The binder covers a surface made mostly of loops on a putative NADH-flavin reductase from Marinococcus. One loop is rich in arginine and lysine, and another presents a phenylalanine, a leucine and a proline.

Target sequence: MKIALFGGTGRTGSQFASMADAAGHELKMLVRSPEKADSLPASAEKIHGDALDQAKMRKTLQGADAVVSALGTDKQNVLSSFTPLLLKEMNDLSITRLITVGTAGILQSRTEPHLYRFESSESKRRSTTAAEDHKAAYEYIKETSYCWTVVCPTFLPDGENTASWRYETDYLPENGTRISTGNTADFLMHVLENHSQFCKKRIGVCE

Starting minibinder, 70 residues: QALVSPEEDAALIAKFMKRFGLTKEEANDFIDFLQEGEGFGNFEIPTAEQFAEHEADVKSEAERFRAKNQ

Here is the predicted structure of the unmutated complex.
């Protein structure tokens, strides 16, 4: 299928890009830094621009069957700015399949079910600003009628794909403590290829 | 309570200084590096038991952090 990819130069996004290309999917990628594109699949179409550049975003989206975003926050509002723009452009182009990478912090708390995990005693942090931007993005996405999936990894050390993951809807799976960037990318591929099973779901993922 | 207390934070800094051979400033910056997760915010301050489970991953991230700051 034709995939519009955002955040494809990141540690998780680049592994997803490699996997999707190897599986025979067509990639169109929005890339801010040309020097980071050298490690990406040669067959992938690269559009040079910032994630908030609406014209470049639309060009990236044109003709796509699905949207995948592995874009991280700037610890302020890049996701909360990007997401409503993305959803609007998707609507204008009649694209309804969306997969994003969130964070375990925006899962439902097991101990305080009316709270996000990052807001609860379940989780300790120095700062909540990254989780707050991810929350704002999720809150835009969840109100749409799209086939959307927000994949929420816990601690995400750099590592290879070993096809080792487990998941749960709305919660971090019991005793979930880590997932490598490669295993997260493998799960994104699994969601993409089985997307009807994951429509309108926030998914906690760990090893 | 989502935020660490000043006491908990100081203890975490001291632990990272000792375990990874970091200065106070380096330990402080490394904890922020981990917690932000390159924009995903998915590192939570571990309990002592959880830290033991994660020590190899945290050490690997410390090596990557030091390499980026040389």

The binder's N-terminal loop and first two helices meet the basic target segment Lys124 to Arg126, while its central loop and third helix lie against target Phe155. All structures and binding effects here are computed, not measured. Each variant changes the incumbent, meaning the best binder so far, and is compared with it.

The F40L variant is predicted to bind the target worse. In the central loop, Phe40 rests against target Ala70, Leu71, Gly72 and Val101 and makes a backbone hydrogen bond to Thr103. Leucine touches target Leu156 instead, suggesting that it cannot take over the ring's seat.

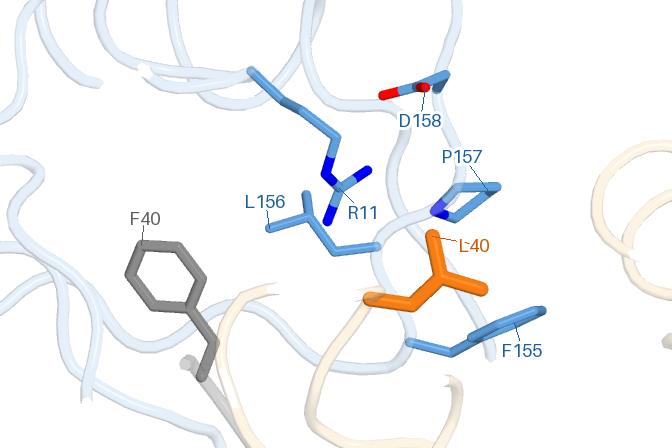
F40L, with the old side chain gray, the new one orange, and target Arg11 and Phe155 to Asp158 blue. Here and below, any dashes link polar atoms that lie close in one sampled model; the discussion ignores those that don't recur across predictions.

Variant N28D+F43Y+V58T behaves in the model as an improved binder and becomes the incumbent. In helix 2, Asp28 turns a hydrogen bond with target Arg126 into a salt bridge. Loop residue Tyr43 stays against target Phe155, which Thr58 in helix 3 now only grazes. Charge pairing is a plausible cause, although no change is tested alone.

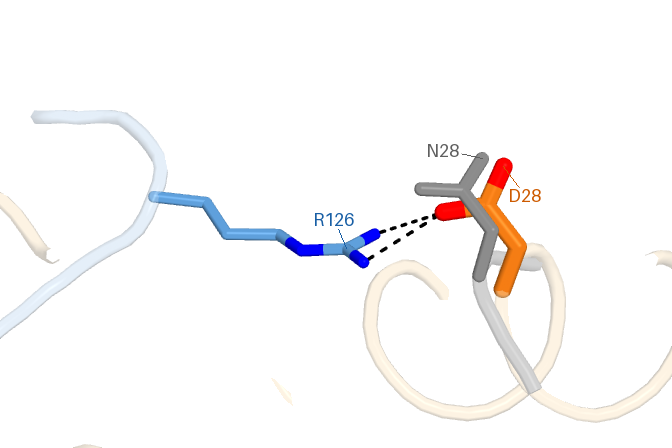
N28D beside target Arg126.

With A2T+E38W, the modelled binder may well bind less avidly. Thr2 keeps alanine's backbone hydrogen bond to target Arg125. In the central loop, Trp38 still touches target Arg11 but cannot form glutamate's salt bridge, and binder Asn42 loses its backbone bond to target Phe155. Either loss could contribute.

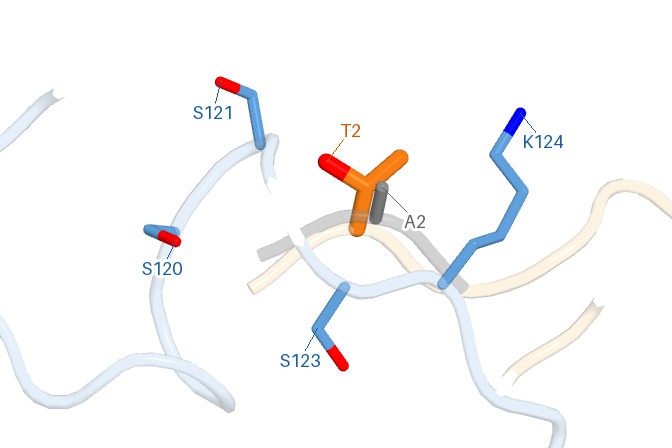
A2T with target Ser120, Ser121, Ser123 and Lys124.

For V4E+D9Y, the call is that predicted binding is down. Val4 lies against target Arg125 and Arg126 and pairs with the Arg125 backbone, whereas Glu4 scarcely reaches this loop despite its complementary charge. In helix 1, Tyr9 trades a salt bridge with target Arg126 for a hydrogen bond and packing. Both changes may loosen the hold on the basic segment.

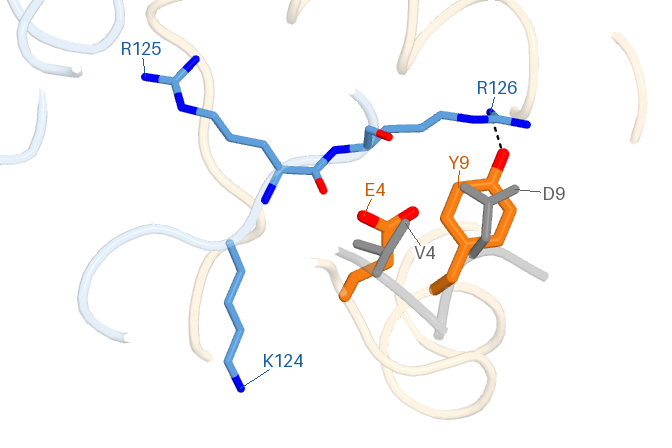
V4E+D9Y with target Lys124, Arg125 and Arg126.

In short, Y43D is expected to give far worse binding. Tyr43 sits against target Phe155, but with aspartate the binder cannot be placed reliably. A short, charged side chain is probably a poor partner for that aromatic ring, against which both phenylalanine and tyrosine fit.

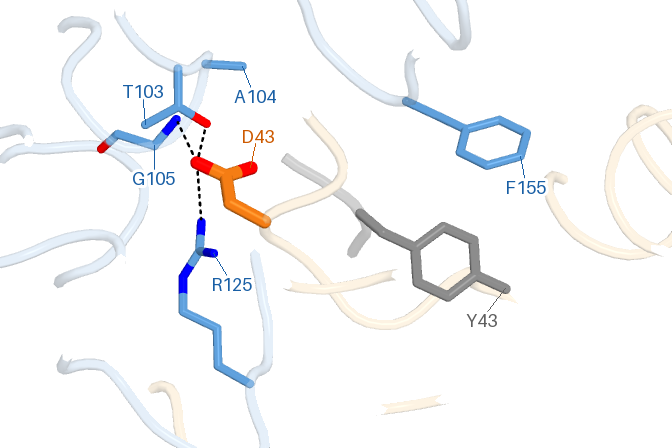
Y43D with target Thr103 to Gly105, Arg125 and Phe155.

The model suggests that L34M leaves affinity about where it was. Leu34 in helix 2 leans on target Phe155, while methionine only brushes it, so this contact appears to matter little. The incumbent keeps leucine.

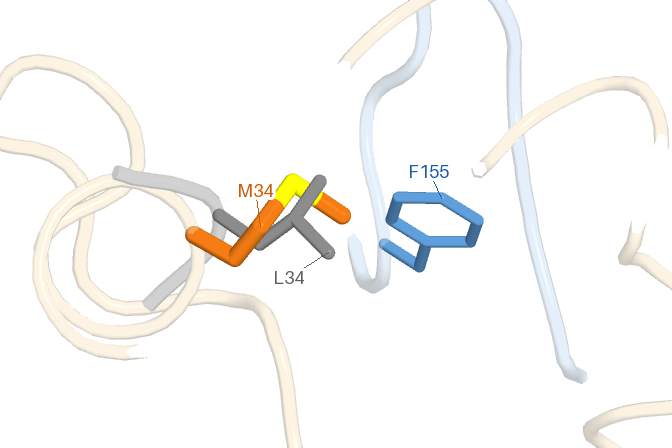
L34M beside target Phe155.

The E38P+H54N variant is predicted to bind better, and both changes are carried forward. Pro38 gives up the salt bridge to target Arg11 and hardly contacts the target. In helix 3, Asn54 keeps histidine's contacts with target Thr177 and Arg178 and adds Phe155. Binder Asp32 also switches its salt bridge from target Arg126 to Lys75, and binder Glu36 gains a hydrogen bond to target Ser127. The benefit could come from a reshaped loop, the new packing, or both.

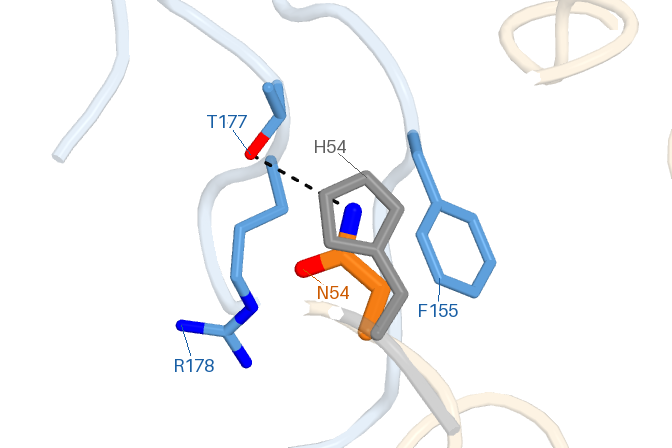
H54N with target Phe155, Thr177 and Arg178.

Variant V4D+I31D behaves in the model as a severely compromised binder. Val4 and the helix 2 residue Ile31 both cover target Arg126, and with two aspartates no dependable binding mode emerges. The basic loop seems to need nonpolar contact along its side chains as well as countercharges.

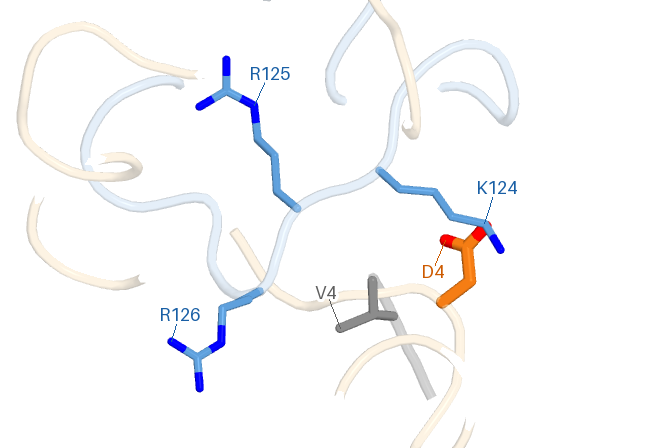
V4D, laid onto the incumbent's pose, with target Lys124 to Arg126.

With F40G+I45Y, the binder is expected to bind much as before, and the incumbent stands. By now Phe40 merely skims target Thr73, which may make its ring dispensable, and Gly40 forms a backbone hydrogen bond to target His134. Loop residue Tyr45 retains isoleucine's contacts with target Lys124 and Arg125 and adds Arg126, while binder Val4 loses Arg126. Gains and losses may cancel.

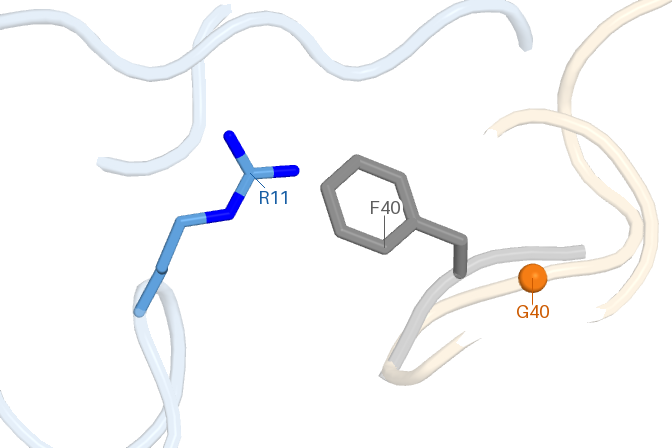
F40G with target Arg11.

The call for Q35Y+N42A+T58M is that predicted binding is sharply down. In helix 2, Tyr35 moves to target Phe155, abandoning glutamine's contact with Arg125 and its bond to the Arg126 backbone. Asn42 hydrogen bonds to target Thr103, Pro153 and Phe155, whereas alanine bonds only to Thr103, through backbone. Met58 finds no lasting contact. The lost polar network is a likely cause, but the changes cannot be separated.

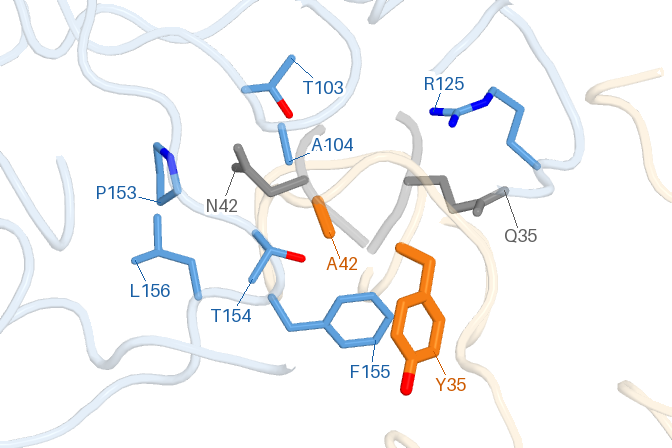
Q35Y+N42A with target Thr103, Ala104, Arg125 and Pro153 to Leu156.

Put briefly, the prediction for L34F is worse binding. Leu34 now hardly meets target Phe155, and phenylalanine does pack against it. The contacts do not explain the decline, but they show that added packing need not help.

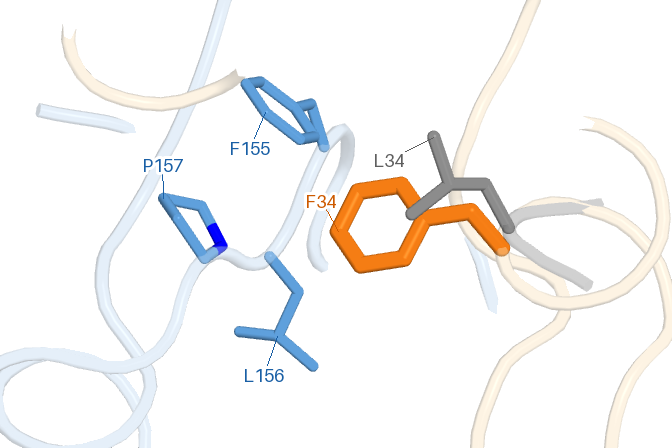
L34F with target Phe155, Leu156 and Pro157.

The model suggests that V4Y leaves affinity far lower than before. Tyrosine preserves valine's contacts with target Lys124 to Arg126 and adds a hydrogen bond to Arg126. Binder Asn42 and Ile45 lose packing on target Leu156 and Arg125, respectively, which hardly accounts for so large a drop. The ring may be too bulky for this site.

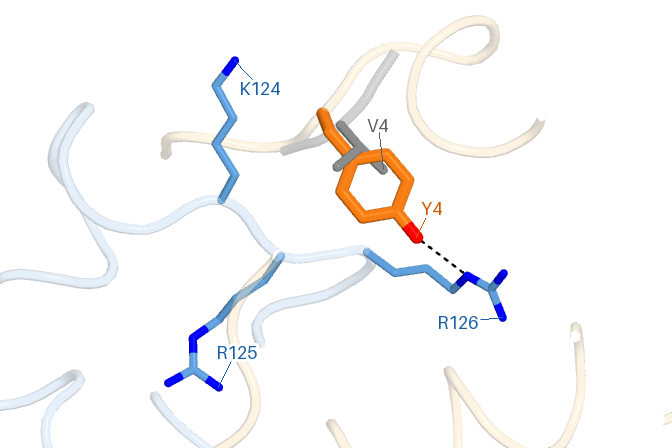
V4Y with target Lys124, Arg125 and Arg126.

The F40Q variant is predicted to bind better and becomes the incumbent. Neither residue makes more than glancing contact, but binder Gly39 gains a backbone hydrogen bond to target Arg11, and binder Glu8 packs against target Lys124. Leucine was tried while position 40 still had nonpolar packing to lose. With that packing gone, a polar side chain may suit the loop better.

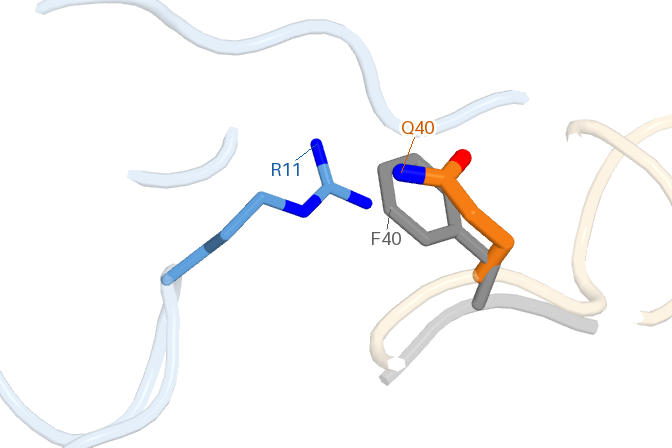
F40Q with target Arg11.

Variant A2Y+Y43M+N54S behaves in the model as a much poorer binder. Tyr2 exchanges the backbone bond with target Arg125 for contacts with Glu112 and Glu119 to Ser121. Met43 still meets target Phe155, though without a ring, and Ser54 loses target Thr177 and Arg178. Any of the three could be responsible.

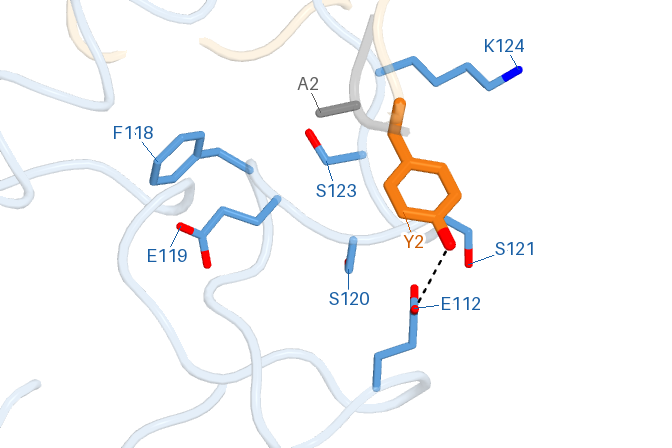
A2Y with target Glu112, Phe118 to Ser121, Ser123 and Lys124.

With L3W+L34W+R64K, the modelled binder may well bind far less avidly. Where the leucines made little contact, Trp3 lies along target Arg126 to Thr128, and Trp34 against target Arg11, Phe155 and Leu156. In helix 3, Lys64 keeps the salt bridge to target Asp158 but loses arginine's packing. Binder Gly39 and Asn42 each lose a backbone hydrogen bond, so the added bulk may displace the central loop.

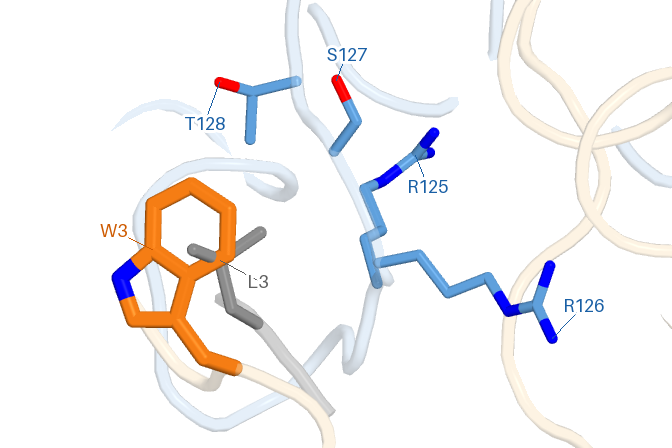
L3W with target Arg125 to Thr128.

The best design carries N28D+E38P+F40Q+F43Y+H54N+V58T. It is predicted to bind far better than the starting design, with a confidently modelled interface.

Final sequence: QALVSPEEDAALIAKFMKRFGLTKEEADDFIDFLQEGPGQGNYEIPTAEQFAENEADTKSEAERFRAKNQ

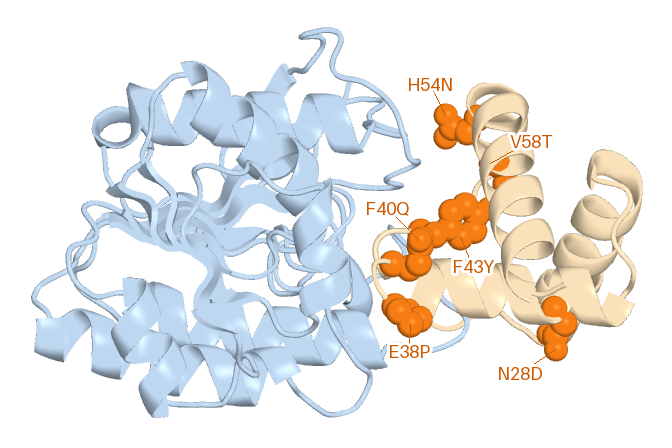
The final complex, with the target pale blue, the binder pale orange and side chains that differ from the start as orange spheres.

The predictions favor a binder that meets target Lys124 to Arg126 with both charge and compact nonpolar packing. Binder Glu8, Asp9 and Asp28 supply salt bridges, Val4, Ile31 and Ile45 supply packing, and Ala2, Val4, Gln35 and Ile45 bond to the target backbone. Around target Phe155, they favor an aromatic residue at binder position 43 and designs with hydrogen-bonding asparagines at 42 and 54. Once Pro38 is present, glutamine is preferred to phenylalanine at 40. Binder Asp32, Glu44, Asp57 and Arg64 complete the interface by pairing with target Lys75, Arg117, Arg178 and Asp158, respectively.

On the binder, the predictions disfavor tyrosine at 4, aspartate at 43 and phenylalanine at 34. Combined changes argue less directly against acidic residues at 4 and 31, tryptophan at 34, and removing the amides at 35, 42 and 54. Preserving the hydrogen bonds to the target's loops appears more useful than adding large side chains for extra contact.